The target was a MafI family immunity protein from an unclassified Comamonas, or possibly one domain of it: MSEDEEICNLADLFSEKLPDFRIETVKDYVSHGENMLALELLCDFFVDHDVNLSESEYQQVVRVGNLLKMDFSGTRFDYLRLRDS

The starting binder was a 75-residue miniprotein: MRYVYYYFRALADYIENGNPESIEFGLKRIKKLKEDNKKDWDEALEVVAERYGLKDAKEAEKFVDEKIKEAEKKL

Structure prediction before any mutation:
Amino acid sequence: MSEDEEICNLADLFSEKLPDFRIETVKDYVSHGENMLALELLCDFFVDHDVNLSESEYQQVVRVGNLLKMDFSGTRFDYLRLRDS
Amino acid sequence: MRYVYYYFRALADYIENGNPESIEFGLKRIKKLKEDNKKDWDEALEVVAERYGLKDAKEAEKFVDEKIKEAEKKL
């Protein structure tokens, strides 16, 4: 499965938690070659829309982030886990 | 707003790659974001300055404006 497909499938996982236009925004940036940016946007949309990630959902975000070689260490994305507690 | 940095980063990439469809997409996004967030725009520019290593929001504004003009020329 390509990186593009991985990101789009991840965004679709949240189709019941995010408005459709946010999901489409993520997919639009993927279609224009901005895979890292698309994932970063998806994560920021979680904050804007008060989306609570289950552990399984969080691990999927981390898995896709690792495929893109994103650095999830440090404080940049810690807020995603804090919302789960 | 972090969104400004992401949209601007994408626009800069599209300009370098020269794909007009991507440039038009990126330009529409950043213009809409600016219109929707006028009162918070200076904060968004501070994020751009931080992420691009610029001195302040005024330099970020020049940087963003120059990229917008560059994008418009390539359409």

The site was a largely helical surface of the target. Y29, L37, L41 and F45 offered nonpolar contact amid the acidic D28, E34, E40, D44 and D48, with R22, T25 and H32 alongside. The binder's first helix lay across this surface, and its second met the target around D28 and H32. All structures and binding outcomes here were computed from modeled complexes, not measured.

## Variant 1: Y3Q, F25W, R29L

Binding was evaluated for Y3Q, F25W and R29L, which together hurt predicted binding. Binder Y3 had rested on target L41, D44 and F45 and hydrogen-bonded to D48. Binder F25 had lain against target D28, Y29 and H32, and binder R29 had formed a salt bridge with D28. The variant could not be placed reliably, leaving the cause unclear, and the starting design remained the running best.

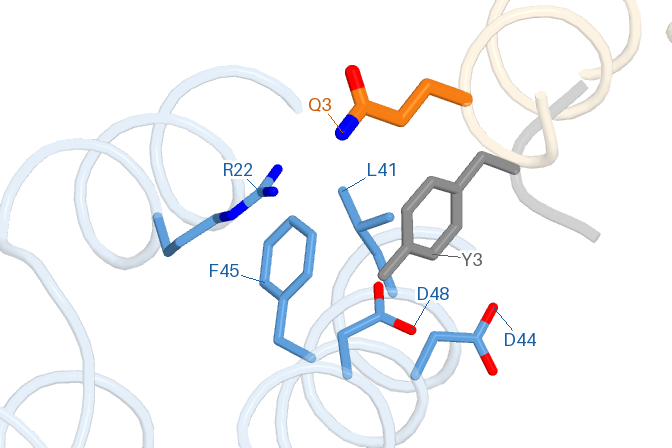
Y3Q near target L41, D44, F45 and D48, with the old side chain gray, the new one orange and target residues blue. Throughout, dashed lines are the polar contacts of just the one model drawn; a bond that most other predictions lack is treated as absent in the text.

## Variant 2: Y6L, R9S

With Y6L and R9S, the binder was predicted to bind about as before. Leucine kept the tyrosine's contacts with target L37, E40 and L41 but lost the hydrogen bond to D44. Serine gave up the salt bridge to target E40, while also removing a positive charge near target R76. These effects may have offset each other, and neither mutation was kept.

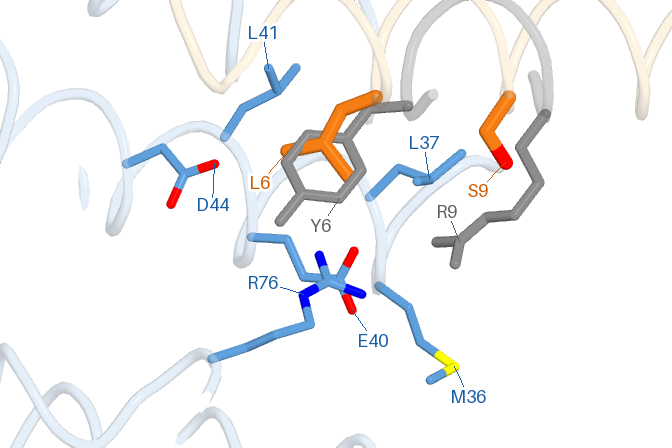
Y6L and R9S near target L37, E40, L41, D44 and R76.

## Variant 3: R2L, Y6L

Model output for R2L with Y6L showed improved binding. Binder L2 still touched target D44, without the arginine's salt bridge, and L6 again covered L37, E40 and L41. Elsewhere, the backbone of binder Y3 gained a hydrogen bond to D44, binder A10 reached L37, and binder Y14 bonded to the backbone of target H32. The helix may have seated better with the smaller side chains. This became the running best.

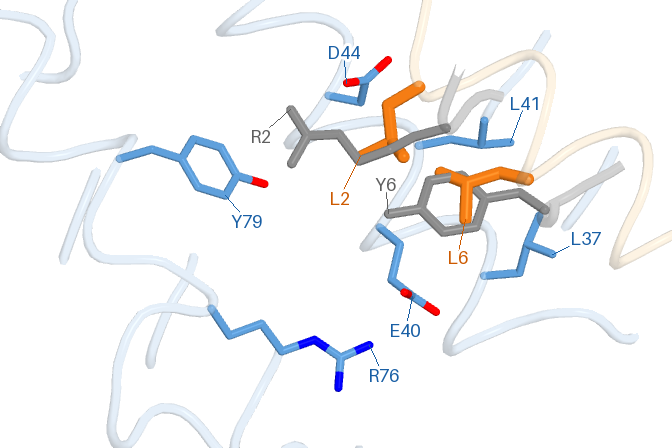
R2L and Y6L near target L37, E40, L41 and D44.

## Variant 4: Y3H, L6G

For the Y3H, L6G variant, predicted affinity declined. Histidine contacted target L41, D44 and F45, but the backbone bond to D44 disappeared. Glycine only grazed target L37, where leucine had also covered E40 and L41. Glycine leaves such a surface bare and tends to destabilize helices, either of which could have contributed. The pair was discarded.

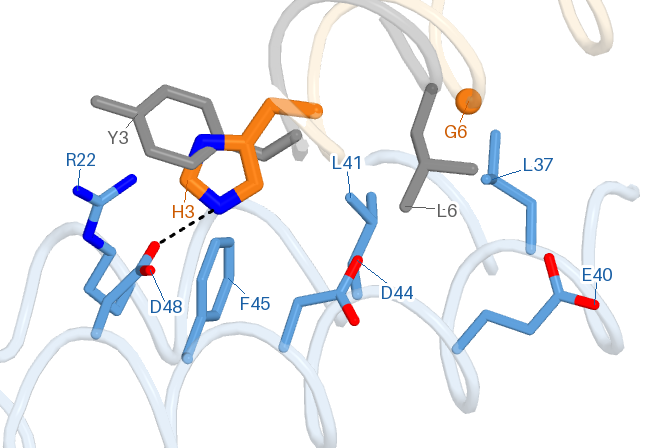
Y3H and L6G near target L37, L41, D44 and F45.

## Variant 5: Y3E, Y7Q

Y3E and Y7Q together helped predicted binding. Binder E3 stayed against target F45 and formed a salt bridge with target R22, although it sat near the like charges of D44 and D48. Binder Q7 kept the tyrosine's contacts with target Y29 and L41, lost T25, and added a hydrogen bond to Y29. The new polar pairings plausibly outweighed the repulsion, and both mutations entered the running best.

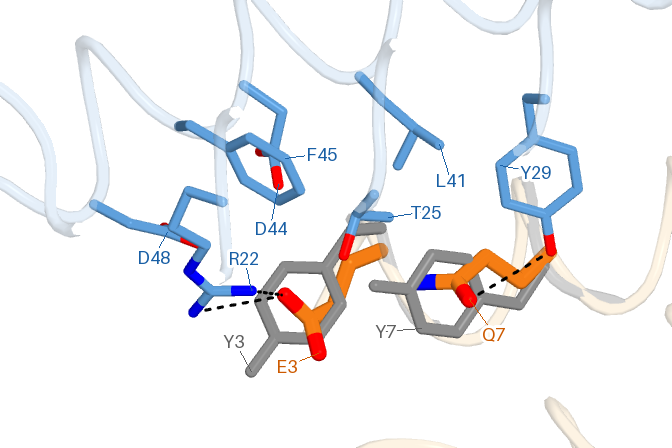
Y3E and Y7Q near target R22, Y29, L41 and F45.

## Variant 6: E3W, F25L

With E3W and F25L, the binder was expected to bind far less avidly. No dependable complex emerged. Tryptophan could not replace the charge pairing with target R22, and leucine offered a smaller surface than phenylalanine to target D28, Y29 and H32. Either loss may have mattered, and neither mutation was retained.

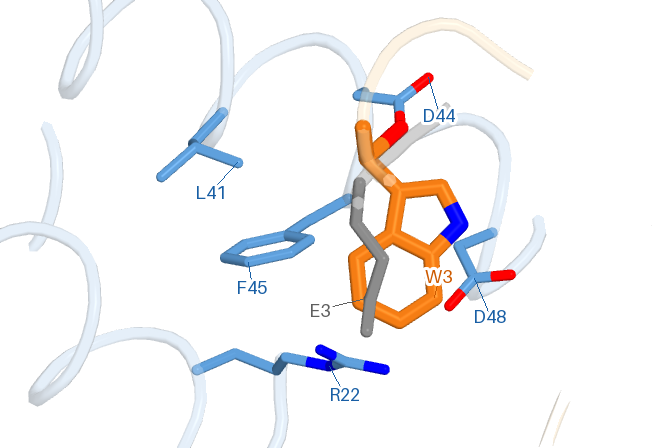
E3W near target R22, L41, D44 and F45.

## Variant 7: L6Y, Y14D

The model indicated severely impaired binding for L6Y with Y14D, and the pair was dropped. The binder's position became uncertain. Tyrosine had been accommodated at position 6 in the starting design, though among different neighbors. Binder Y14 had lain against target Y29, H32 and E34, so aspartate would have removed a broad contact and probably brought a negative charge near E34.

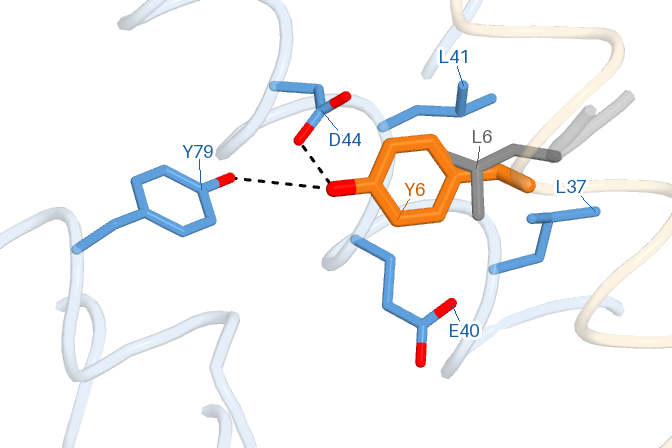
L6Y near target L37, E40, L41 and D44.

## Variant 8: L2G, A10R, F25T

Predicted affinity fell sharply for L2G, A10R and F25T, which were not kept. With no credible binding mode, only the old contacts offered clues. Binder A10 had fitted against target Y29, E34 and L37, where arginine may have been too long. The other mutations removed the leucine beside target D44 and the ring beside D28, Y29 and H32.

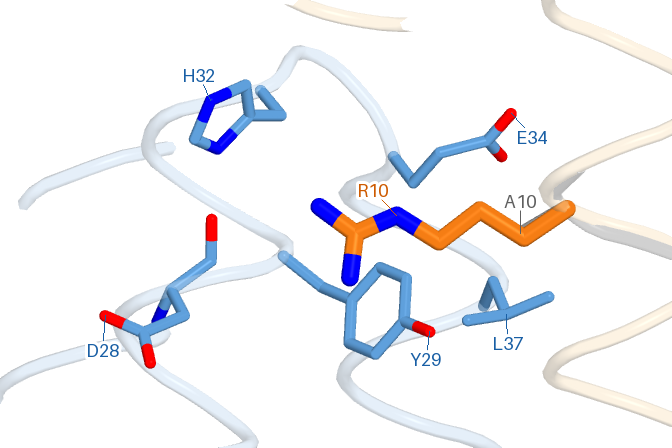
A10R, overlaid on the earlier design's pose, near target Y29, E34 and L37.

## Variant 9: L2H, Y14Q, S22N

L2H, Y14Q and S22N greatly hurt predicted binding and were set aside. The model found no convincing placement. Binder L2 and Y14 had lain against target D44 and the region around H32, respectively, while binder S22 had only brushed H32. More polar replacements at positions 2 and 14 may have suited those contacts poorly.

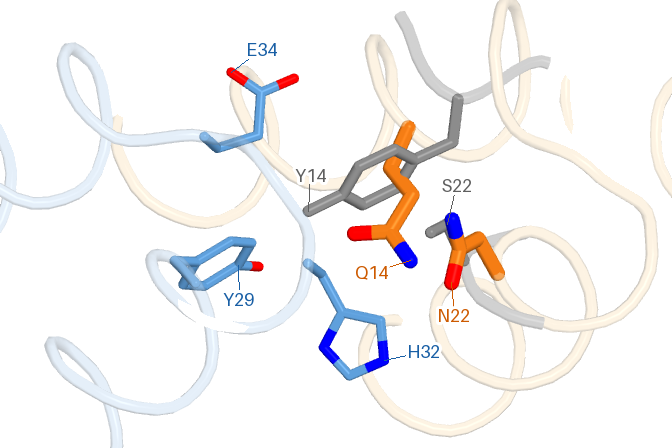
Y14Q and S22N, overlaid on the earlier design's pose, near target Y29, H32 and E34.

## Variant 10: L2Y, E3Q, L6Y

With L2Y, E3Q and L6Y, the modeled binder bound far less avidly, and the running best stood. Its orientation was unresolved. Glutamine resembles glutamate in shape but cannot form a salt bridge with target R22. The tyrosines also added bulk where leucines had met target D44, E40 and L41, so charge and crowding could not be separated.

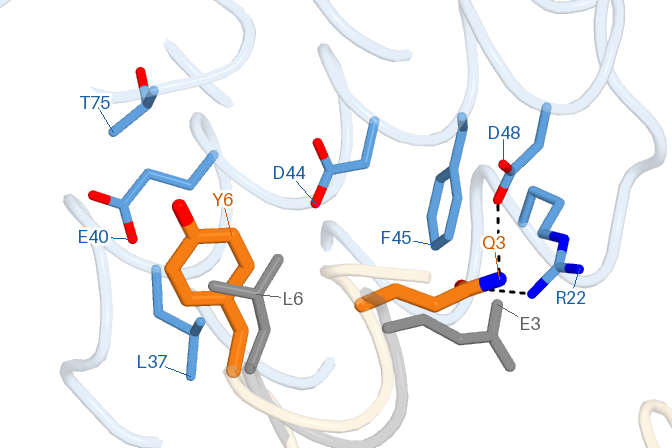
E3Q and L6Y near target R22, E40, D44 and F45.

## Variant 11: M1G, S22G

Model output for M1G with S22G pointed to improved binding. Binder M1 had made no lasting contact, whereas the backbone of G1 hydrogen-bonded to target D44 and D48, and that of L2 also bonded to D44. Exposed NH groups at the start of a helix pair well with carboxylates, and glycine's flexibility may have let them approach. Binder G22, like the serine, only skimmed target H32. Both mutations joined the running best.

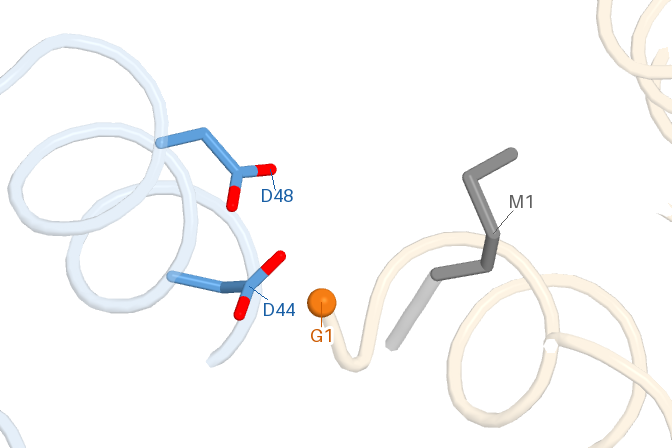
M1G near target D44 and D48.

## Variant 12: E3K, L6A

For E3K with L6A, computed affinity dropped steeply, and no trustworthy complex was obtained. Despite the acidic surroundings, binder E3 had paired with the basic target R22, which lysine would be expected to repel. Alanine also removed most of the side chain covering target E40 and L41. Both mutations were discarded.

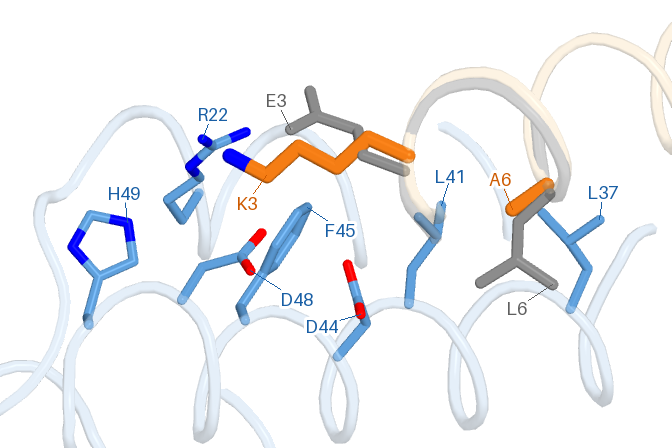
E3K and L6A, overlaid on the earlier design's pose, near target R22, L41 and D44.

## Variant 13: R9K, R29Q, I30V

R9K, R29Q and I30V hurt predicted binding and were not adopted. Lysine preserved the salt bridge to target E40. Binder position 29 made only glancing contact before and after, and position 30 had no steady contact in either form. The contacts did not explain the decline.

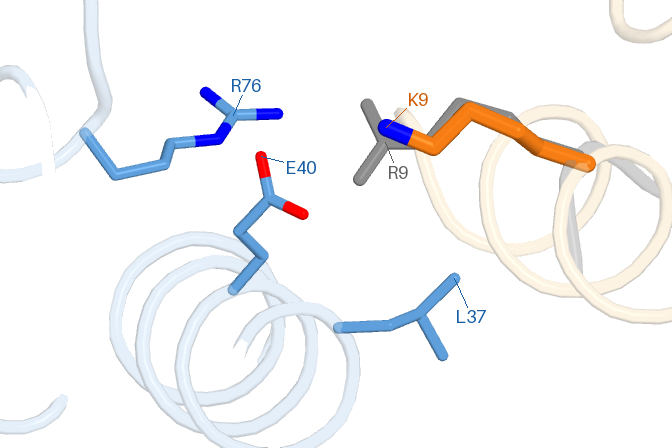
R9K near target L37, E40 and R76.

## Variant 14: A10V, Y14L, F25W

With A10V, Y14L and F25W, the binder was predicted to bind more avidly. Valine kept the alanine's contacts with target Y29 and L37 and also reached E34. Tryptophan presented a larger ring to target D28, Y29 and H32. Leucine lost the tyrosine's hydrogen bond and scarcely met H32, while binder E3 gained contact with target L41. Fuller coverage around target Y29 may have compensated for the loss. All three entered the running best, including F25W, which had fared differently with other partners in variant 1.

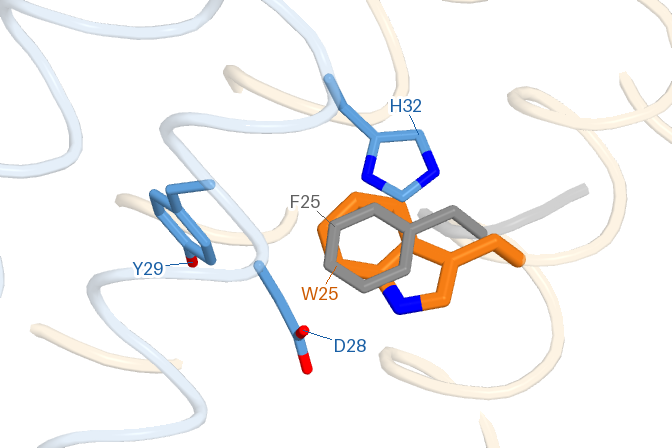
F25W near target D28, Y29 and H32.

## Variant 15: L2Q, D13E

The model showed greatly impaired binding for L2Q with D13E, leaving the running best unchanged. The binder had no well-defined position. Glutamine replaced the leucine against target D44, beside the backbone hydrogen bonds, and the longer glutamate may have aggravated the repulsion between binder position 13 and target E34.

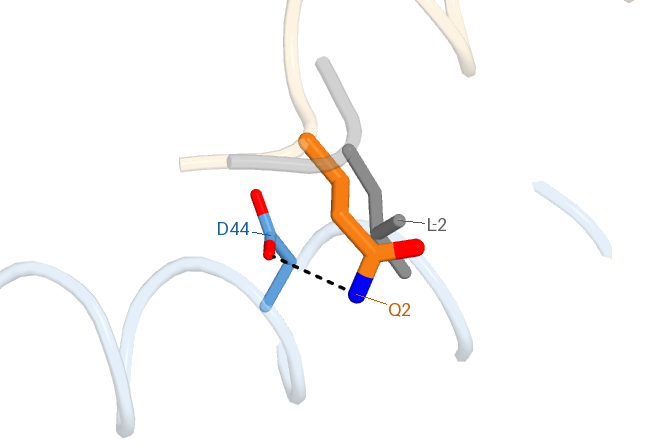
L2Q near target D44.

## Variant 16: L2Y, R9L

For L2Y with R9L, predicted affinity declined. Tyrosine still touched target D44, but its backbone bond to D44 was lost, as was that from binder G1 to target D48. Binder L9 kept contact with target L37 but gave up the salt bridge to E40. Weaker anchoring to these carboxylates was a plausible cause, and the pair was not kept.

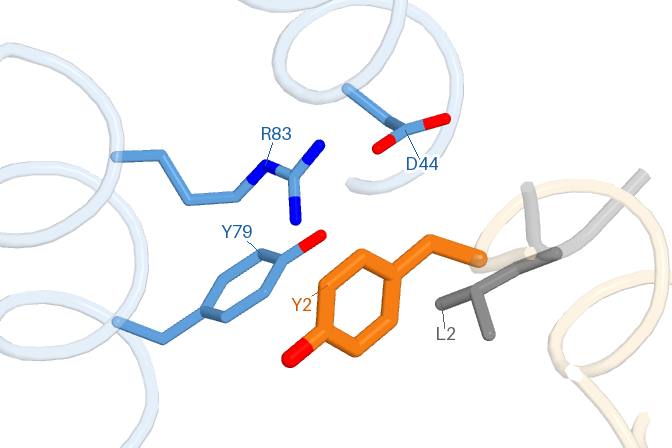
L2Y near target D44, Y79 and R83.

## The final design

Variant 14 was the best overall, with a confidently modeled interface and far better predicted binding than the start. It carried M1G, R2L, Y3E, Y6L, Y7Q, A10V, Y14L, S22G and F25W.

Its sequence was: GLEVYLQFRVLADLIENGNPEGIEWGLKRIKKLKEDNKKDWDEALEVVAERYGLKDAKEAEKFVDEKIKEAEKKL

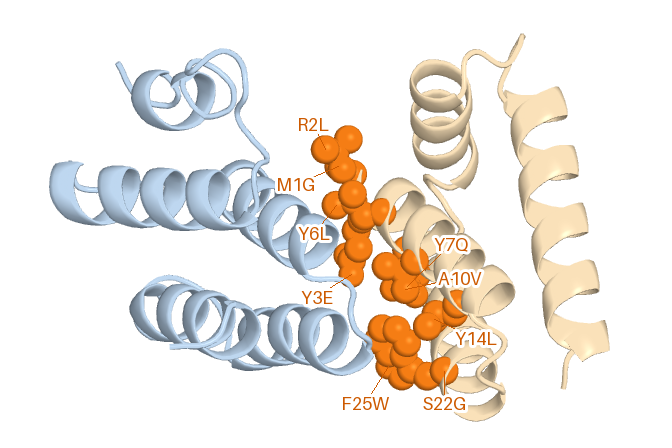
The final complex, with the target pale blue, the binder pale orange and side chains that differ from the start as orange spheres.

## What the target favored

Because mutations always came in groups, each preference was an inference. At the start of the binder's first helix, the predictions favored G1 and L2, whose backbone met target D44 and, through G1, D48, followed by an acidic E3 paired with target R22. Further along, they favored leucine at position 6 over target L41, glutamine at 7 bonding to Y29, arginine at 9 paired with E40, and a compact nonpolar residue at 10 against Y29 and L37. On the second helix, they favored an aromatic residue at 25, finally tryptophan, against target D28, Y29 and H32.

The predictions disfavored variants that replaced L2 or E3, shrank L6 or restored its tyrosine, put arginine at 10, placed aspartate or glutamine at 14, lengthened D13 beside target E34, or removed the ring at 25. Although the site was acidic, they favored matching each side chain to its immediate neighbors over simply adding positive charge.